# Engineering a minibinder against a MarR family regulator

The starting design is a 67-residue minibinder with two helices, and the modelling cannot place it on its target with any confidence. That target is a bacterial DNA-binding transcriptional regulator of the MarR family, possibly represented here by a single domain.

Target sequence: MLLLGGFRALADRATAELIARGYEEVRPVHDFALQAILSGADNASELGRRMSVTKQAAAKTITALEERGYVAREPDPADKRRLRLFVTPHGLAMLREGTAIFDDLRREWEEQVGPARLSQVESTLRQLVDGSADYRHHGDGWTA

Starting design: MSKKERKELAEALGYLLYFLFQSQRRKKKKELRKEGKSEEEIEKYFEENSEEFFELMKIYNKVKNSQ

Predicted structure:
Amino acid sequence: MLLLGGFRALADRATAELIARGYEEVRPVHDFALQAILSGADNASELGRRMSVTKQAAAKTITALEERGYVAREPDPADKRRLRLFVTPHGLAMLREGTAIFDDLRREWEEQVGPARLSQVESTLRQLVDGSADYRHHGDGWTA
Amino acid sequence: MSKKERKELAEALGYLLYFLFQSQRRKKKKELRKEGKSEEEIEKYFEENSEEFFELMKIYNKVKNSQ
Repeated sequence: MLLLGGFRALADRATAELIARGYEEVRPVHDFALQAILSGADNASELGRRMSVTKQAAAKTITALEERGYVAREPDPADKRRLRLFVTPHGLAMLREGTAIFDDLRREWEEQVGPARLSQVESTLRQLVDGSADYRHHGDGWTA
Repeated sequence: MSKKERKELAEALGYLLYFLFQSQRRKKKKELRKEGKSEEEIEKYFEENSEEFFELMKIYNKVKNSQ
């Protein structure tokens, strides 16, 4: 299927480039987890809640991120007896490089198909995804 | 479809959703800059409005688990 083939090529290219820049392989679930931790999900229970996975699945993802040096633990400023998750400087650098890699790949596609057509493809894909994701329409007056 | 093929499909979907997430953020950043927002204000906006990102993650997990 052409659409899946395009995004598999994107995945392979992004992974290869990230590794070439000195980072461990990162899958979409790891990136989503890092973004959630940056936004305040500082423990496995909260991370699981935000990602709609079990606490055990979230803990597994946290362990993988810790092994890669992207996440660590520190005393909670609000309760020093408690440890909280934070994204390390290495994790932040990886996120910036990942964003840059996706921007470069988008620019490549833009050169191939033109900015108007690429923007139209992005909009169409977004509409199809939004039709599947009822949550996005809550703020626009649509009830789930 | 084999178990391996279903896993590969879920990963491809994950990258599609992540690509759309980045596209949405880029558009919103341009919009906020046009409104005169500082980079600090823009970053704060995304911290406070991260739930759209988690909507995409919930879709990913829903599709992945339906396989």

None of these binders was made or assayed, so every structure and outcome is computed rather than measured. Each mutant is compared with the parent sequence, meaning the best design so far, and replaces it only by ranking higher. Mutations are always in the binder, and target residues are identified as such.

## Mutant 1: p.Arg26Glu

The p.Arg26Glu mutant ranks lower than the starting design and is dropped. It reverses a charge on helix 1, replacing a long basic side chain with a shorter acidic one. Neither design has a reliable position on the target, so contacts cannot explain the decline.

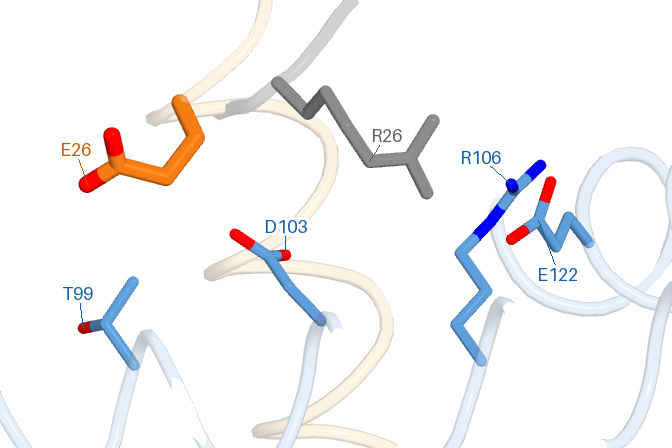
The p.Arg26Glu site near target Thr99, Asp103, Arg106 and Glu122, with the old side chain gray, the new one orange and target residues blue. In every panel, a dashed line is a polar contact in that particular model; the discussion ignores those that don't recur across predictions.

## Mutant 2: p.Phe54Arg and p.Glu55Ala

Together, p.Phe54Arg and p.Glu55Ala underperform in silico. Helix 2 gives up an aromatic ring and an acid, becoming more positive. The complex remains poorly defined, and neither mutation can be singled out or carried forward.

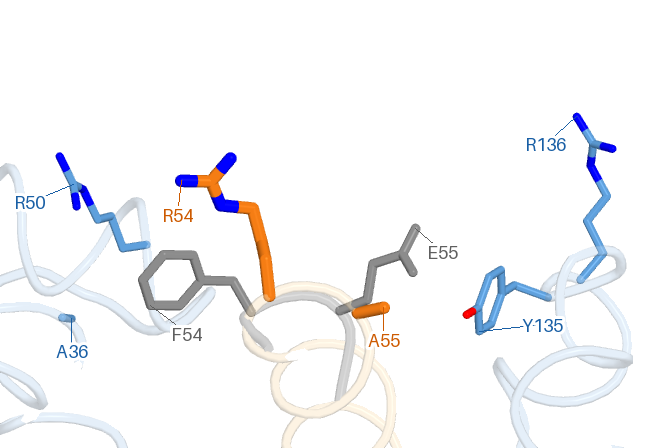
The p.Phe54Arg and p.Glu55Ala sites with target Ala36, Arg50, Tyr135 and Arg136.

## Mutant 3: p.Glu55Lys

With p.Glu55Lys, the design ranks about level with the parent sequence, which is retained. The sign of the charge at this helix 2 position appears to matter little in a binder that has no settled placement.

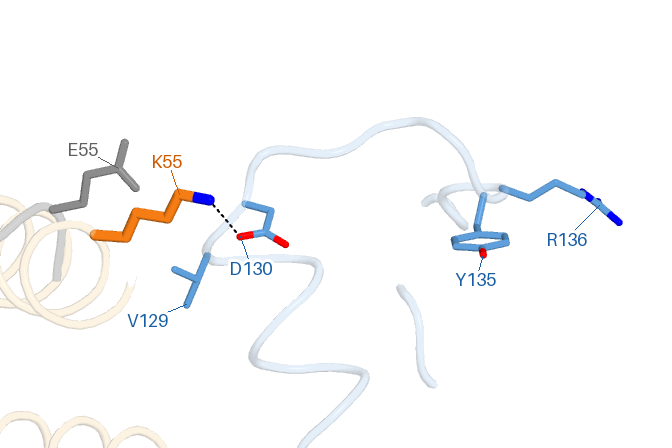
The p.Glu55Lys site with target Val129, Asp130, Tyr135 and Arg136.

## Mutant 4: p.Gln24Arg and p.Glu55Phe

The combination of p.Gln24Arg and p.Glu55Phe scores below the parent sequence and is discarded. Helix 1 gains a positive charge, while helix 2 trades an acid for a hydrophobic ring. There are no dependable contacts to account for the result.

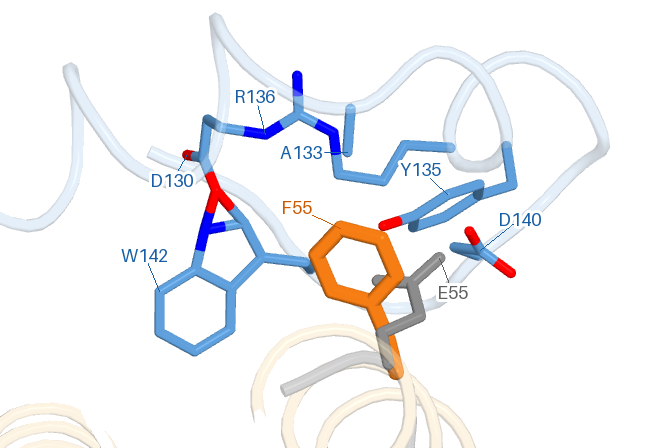
The p.Glu55Phe site with target Asp130, Tyr135, Arg136 and Trp142.

## Mutant 5: p.Leu16Lys and p.Phe53Leu

Pairing p.Leu16Lys with p.Phe53Leu is computed to be unfavorable, so the parent sequence stands. One mutation puts a charge in a hydrophobic stretch of helix 1, and the other shrinks a nonpolar side chain on helix 2. Either might weaken packing, but the placement is too uncertain to tell.

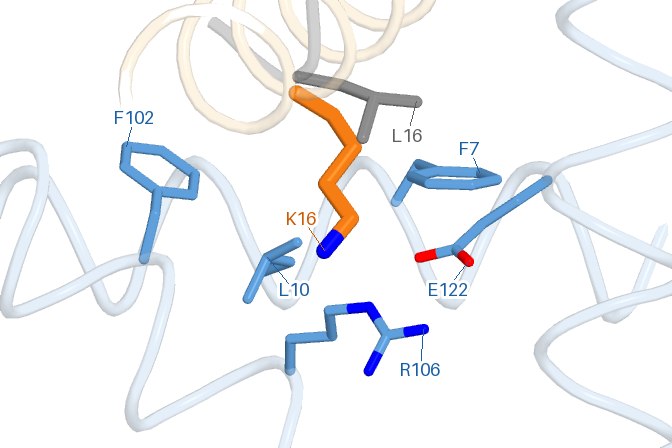
The p.Leu16Lys site, with the old binder laid onto the new pose, beside target Phe7, Leu10 and Phe102.

## Mutant 6: p.Gly14Ala and p.Ser50Pro

Introducing p.Gly14Ala and p.Ser50Pro leaves the ranking essentially unchanged, and neither is kept. Alanine generally stabilizes a helix relative to glycine, whereas proline is usually tolerated only near a helix's start. Their separate effects are unknown, and the binder's position stays unresolved.

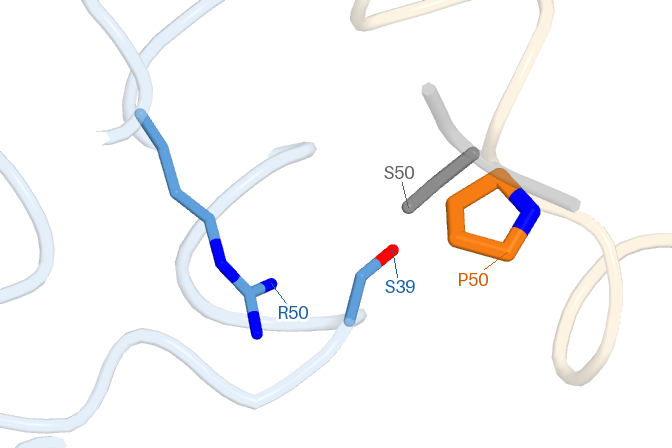
The p.Ser50Pro site with target Ser39 and Arg50.

## Mutant 7: p.Leu16Val and p.Leu17Val

The mutant carrying p.Leu16Val and p.Leu17Val scores on a par with the parent sequence and does not replace it. These neighbors on helix 1 become shorter and β-branched while staying hydrophobic, and no defined interface emerges.

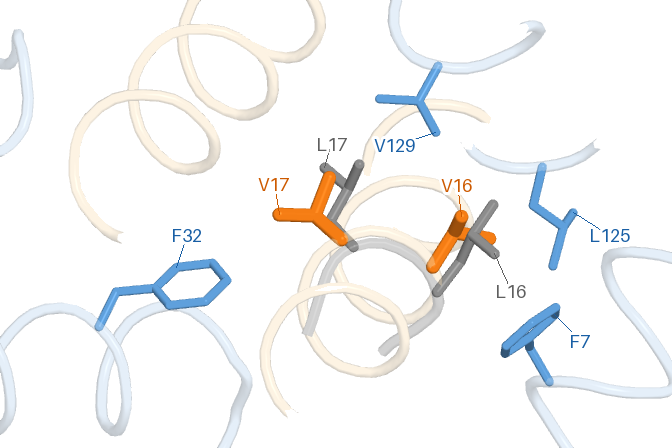
The p.Leu16Val and p.Leu17Val sites with target Phe7, Phe32, Leu125 and Val129.

## Mutant 8: p.Tyr15Gly and p.Gln22Lys

With p.Tyr15Gly and p.Gln22Lys, the design ranks far higher and becomes the parent sequence. The binder now takes up a well-defined position. On helix 1, Gly15 lies in light contact with target Phe7 and Arg8. Two turns along, Lys22 forms a salt bridge with target Asp31, donates a hydrogen bond to target Thr99 and rests against target Phe102.

Lysine suits such a mixed site because its hydrocarbon stem can cover a ring while its charged tip reaches polar partners. Removing the bulky tyrosine may also let the helix approach closely. Because the mutations arrive together, the gain belongs to the pair.

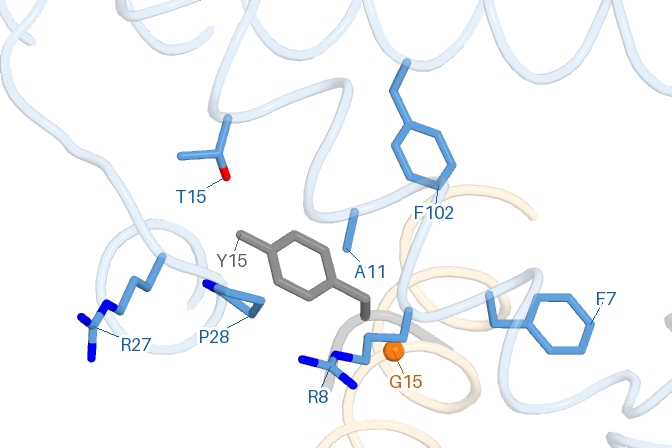
The p.Tyr15Gly site with target Phe7, Arg8, Ala11 and Pro28.

## Mutant 9: p.Gly15Phe and p.Glu55Phe

Combining p.Gly15Phe and p.Glu55Phe gives a mutant that scores far below the new parent sequence and is rejected. The defined placement disappears. In the parent, Gly15 lies beside target Phe7 and Arg8, where a ring may not fit, an inference consistent with the earlier tyrosine. Replacing Glu55 removes an acid close to target Asp130, but any relief from repulsion is outweighed.

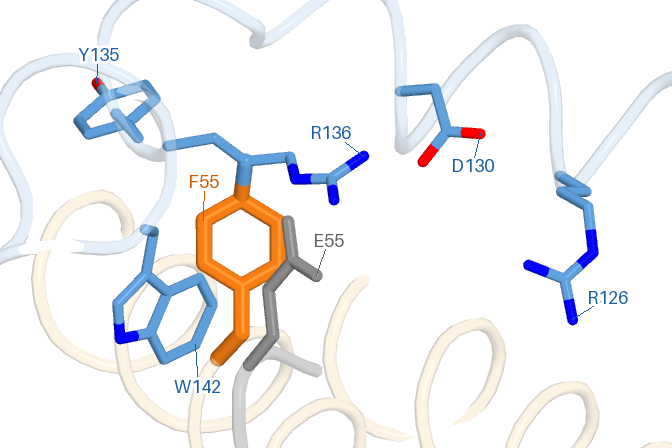
The p.Glu55Phe site with target Arg126, Asp130, Tyr135 and Arg136.

## Mutant 10: p.Phe19Leu and p.Ser50Asn

The p.Phe19Leu and p.Ser50Asn mutant is expected to be a much weaker binder and is set aside. In the parent sequence, Phe19 nestles among target Phe7, Leu10, Phe102, Trp109 and Glu122, while Ser50 hydrogen-bonds to target Ser39. The mutant cannot be placed reliably. Leucine may fill the aromatic pocket poorly, or the larger asparagine may fail to reproduce serine's bond.

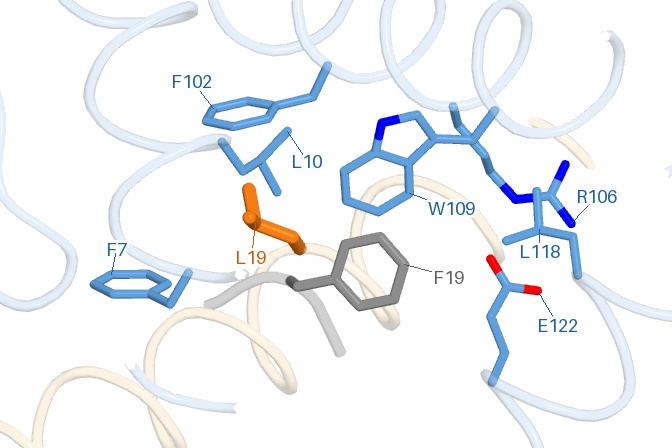
The p.Phe19Leu site with target Phe7, Leu10, Phe102 and Trp109.

## Mutant 11: p.Glu47Gln and p.Met57Phe

Together, p.Glu47Gln and p.Met57Phe rank lower, leaving the parent sequence in place. On helix 2, residue 47 only grazes target Leu38 and Ser39 in either form. Phe57 keeps methionine's contacts with target Phe32 and Met51 and adds target Val29. Elsewhere, Phe21 meets target Gln35, and Ser50 gains a hydrogen bond to target Arg50. These additions do not explain the decline, a reminder that more contact need not mean a better fit.

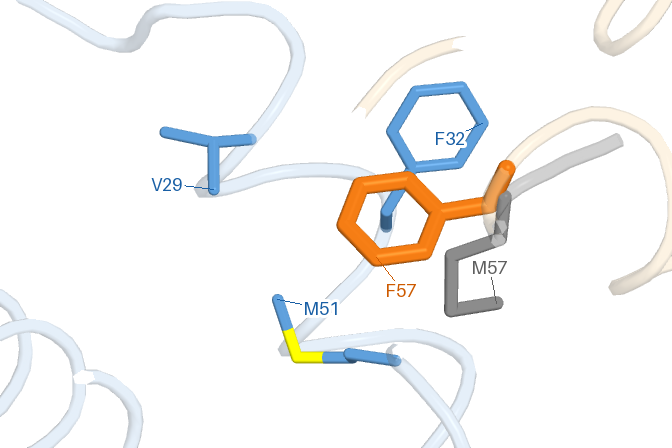
The p.Met57Phe site with target Val29, Phe32 and Met51.

## Mutant 12: p.Leu16Ala and p.Phe19Tyr

The mutant with p.Leu16Ala and p.Phe19Tyr outperforms the parent sequence in silico and takes its place. Ala16 still touches target Phe7 and Leu125 but no longer reaches target Leu4. Tyr19 preserves the ring's pocket contacts and adds a hydrogen bond to target Glu122. A hydrophobic pocket bordered by an acid plausibly suits tyrosine, although the smaller residue at 16 may contribute too.

Nearby, Leu20 gains contact with target Arg126, and Phe21 with target Gln35. Lys22 loses its bond to target Thr99, and Tyr60 leaves target Val29.

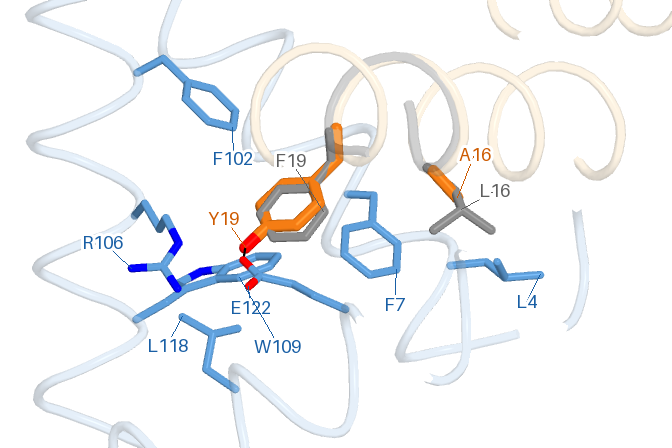
The p.Leu16Ala and p.Phe19Tyr sites with target Leu4, Phe7, Trp109 and Glu122.

## Mutant 13: p.Tyr19Phe and p.Lys22Gln

The reversions p.Tyr19Phe and p.Lys22Gln are computed to be strongly unfavorable as a pair and are not adopted. Phe19 stays in the pocket, even reaching target Leu118 and Leu125, but lacks the hydroxyl that bonds to target Glu122. Gln22 still lies against target Phe102 but cannot form the salt bridge to target Asp31.

Hydrogen bonds from Tyr18 to target Asp31 and from Gln24 to target Arg126 also vanish. Leu13 leaves target Leu4, while Leu17 meets target Phe32. The pattern suggests that extra nonpolar contact cannot replace the lost polar anchors.

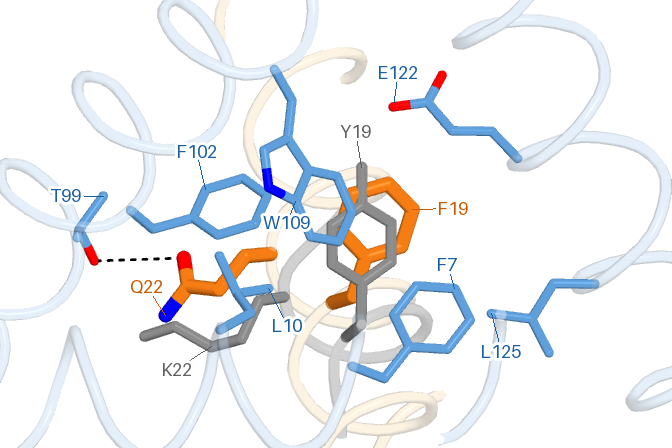
The p.Tyr19Phe and p.Lys22Gln sites with target Phe7, Thr99, Phe102 and Glu122.

## Mutant 14: p.Tyr19Met and p.Phe21Val

With p.Tyr19Met and p.Phe21Val, the design ranks far lower and is dropped. Helix 1 loses the ring that fills the pocket and bonds to target Glu122, along with the ring that lies against target Phe32 and Gln35. No dependable complex remains. As with leucine, the result suggests that position 19 needs an aromatic residue, though both tests include a second mutation.

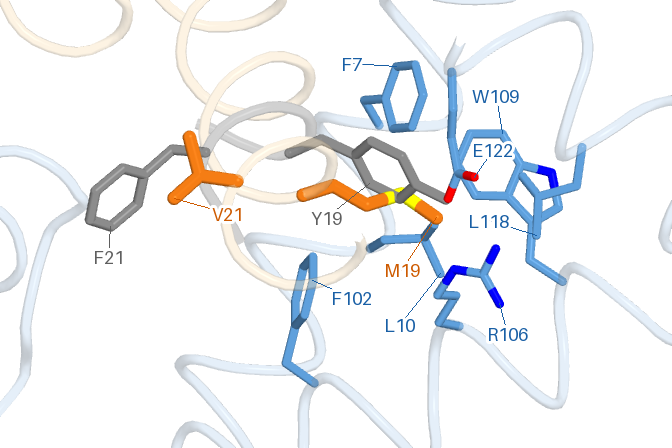
The p.Tyr19Met and p.Phe21Val sites with target Phe7, Phe102, Trp109 and Glu122.

## Mutant 15: p.Arg6Phe and p.Tyr18Met

The pair p.Arg6Phe and p.Tyr18Met underperforms by a wide margin in silico and is not kept. In the parent sequence, Arg6 has no persistent target partner, whereas Tyr18 lies against target Pro28, Asp31 and Phe32 and hydrogen-bonds to the aspartate. The mutant's placement is uncertain. Losing tyrosine's ring and hydroxyl is the likelier cause, although an effect of Phe6 cannot be excluded.

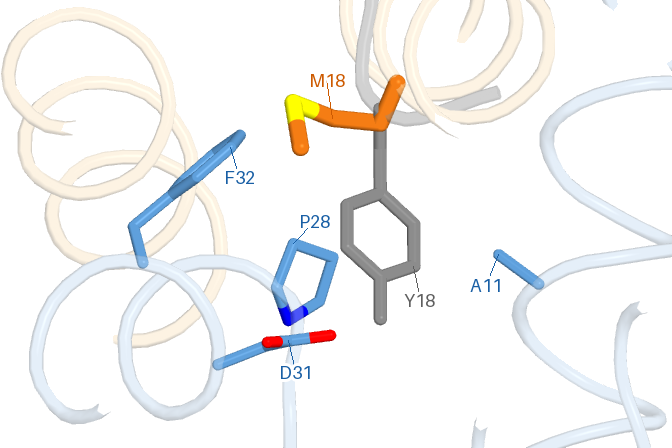
The p.Tyr18Met site, with the mutant laid onto the earlier design's pose, beside target Ala11, Pro28, Asp31 and Phe32.

## Mutant 16: p.Leu56Tyr

The p.Leu56Tyr mutant scores above the parent sequence and is carried forward. Leu56 on helix 2 only brushes target Arg126 and Val129. Tyrosine settles against target Val129 and hydrogen-bonds to target Asp130. This mutation acts alone and so earns the credit, probably because its longer side chain spans a nonpolar patch and the adjacent acid.

Helix 1 adjusts as well. Lys22 regains its bond to target Thr99, Arg25 meets target Gln35, and Lys27 approaches the like-charged target Arg126. Tyr18 parts from target Phe32, while Ser23 and Gln24 lose hydrogen bonds to target Glu122 and Arg126, respectively.

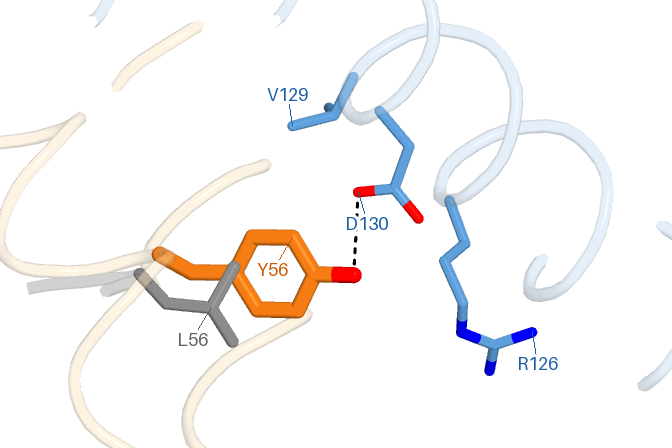
The p.Leu56Tyr site with target Arg126, Val129 and Asp130.

## Mutant 17: p.Phe46Tyr and p.Ile59Trp

Adding p.Phe46Tyr and p.Ile59Trp is computed to be highly unfavorable, and the parent sequence is retained. Both original helix 2 residues sit at the fringe of the interface, Phe46 near target Ser39 and Ile59 near target Val129 and Arg136. The mutant has no settled position. Tryptophan's bulk might crowd the interface or the binder's own fold, but such slight contacts leave the cause open.

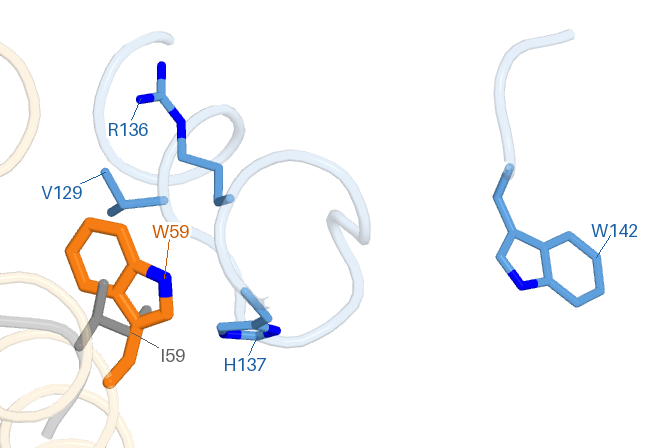
The p.Ile59Trp site with target Val129, Arg136, His137 and Trp142.

## Mutant 18: p.Ala12Tyr and p.Met57Ala

The mutant bearing p.Ala12Tyr and p.Met57Ala scores far below the parent sequence and is discarded. Before mutation, Ala12 sits against target Leu4, and Met57 covers target Pro28 and Phe32. Afterward, the complex is ill defined. Tyrosine may be too large for the first site, alanine too small for the second, or both.

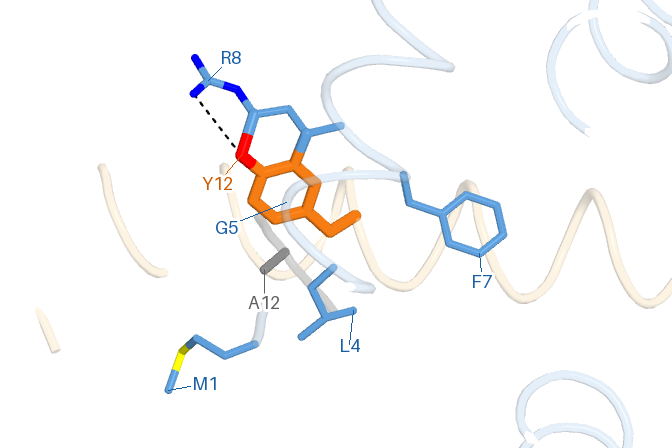
The p.Ala12Tyr site with target Leu4, Gly5, Phe7 and Arg8.

## Mutant 19: p.Ala12Asp and p.Lys29Arg

With p.Ala12Asp and p.Lys29Arg, the design is expected to be a stronger binder, and both mutations are kept. Asp12 maintains contact with target Leu4, adds target Gly5 and forms a salt bridge with target Arg8. Farther along helix 1, Lys29 only skims target Thr99, whereas Arg29 pairs with target Asp103.

Glu8 also forms a salt bridge with target Arg8 as Glu11 gives one up, and Glu47 settles against target Leu38. Contacts of Leu9 with target Met1 and Phe21 with target Phe32 lapse. Complementary charges at both ends of the helix's contact face plausibly explain the gain, though neither mutation is tested alone.

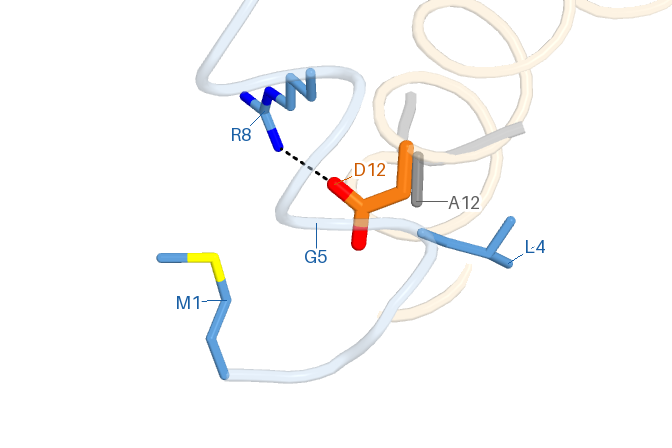
The p.Ala12Asp site with target Met1, Leu4, Gly5 and Arg8.

## The final design

Mutant 19 is the best design overall, ranking far higher than the start and having a confidently predicted interface. It carries p.Ala12Asp, p.Tyr15Gly, p.Leu16Ala, p.Phe19Tyr, p.Gln22Lys, p.Lys29Arg and p.Leu56Tyr.

Final sequence: MSKKERKELAEDLGGALYYLFKSQRRKKRKELRKEGKSEEEIEKYFEENSEEFFEYMKIYNKVKNSQ

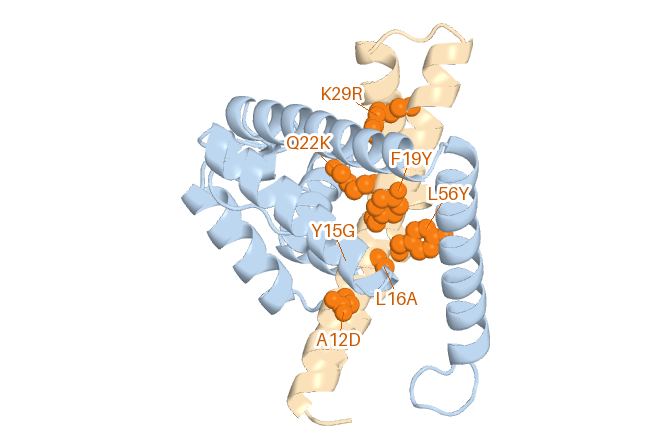
The whole final complex, with the target pale blue, the binder pale orange and side chains that differ from the start as orange spheres.

## What this target wants from a binder

On helix 1, the predictions favor small residues at positions 15 and 16, facing target Phe7, followed by larger anchors. Position 19 suits an aromatic ring among target Phe7, Phe102 and Trp109, preferably tyrosine, which also bonds to target Glu122. Tyr18 and Lys22 both engage target Asp31, while Leu17 and Leu20 cover the patch around target Leu125 and Val129. Flanking this core, acids at 8 and 12 complement target Arg8, and arginine at 29 complements target Asp103.

On helix 2, the clearest computed preference is tyrosine at 56, spanning target Val129 and Asp130. The favored design also retains Phe54 and Met57 against target Phe32, and Ser50 bonded to target Ser39. Its Glu43, Glu51 and Glu55 pair with target Arg96, Arg50 and Arg136, respectively.

The predictions argue against bulky rings at 12, 15, 57 and 59, against removing the rings at 18, 19 and 21, and against neutralizing Lys22 or truncating Met57. These cautions come from paired mutations, so each is an inference. Overall, the modelled interface favors small side chains where the helix comes close, and side chains that combine nonpolar packing with a matched polar tip where there is room.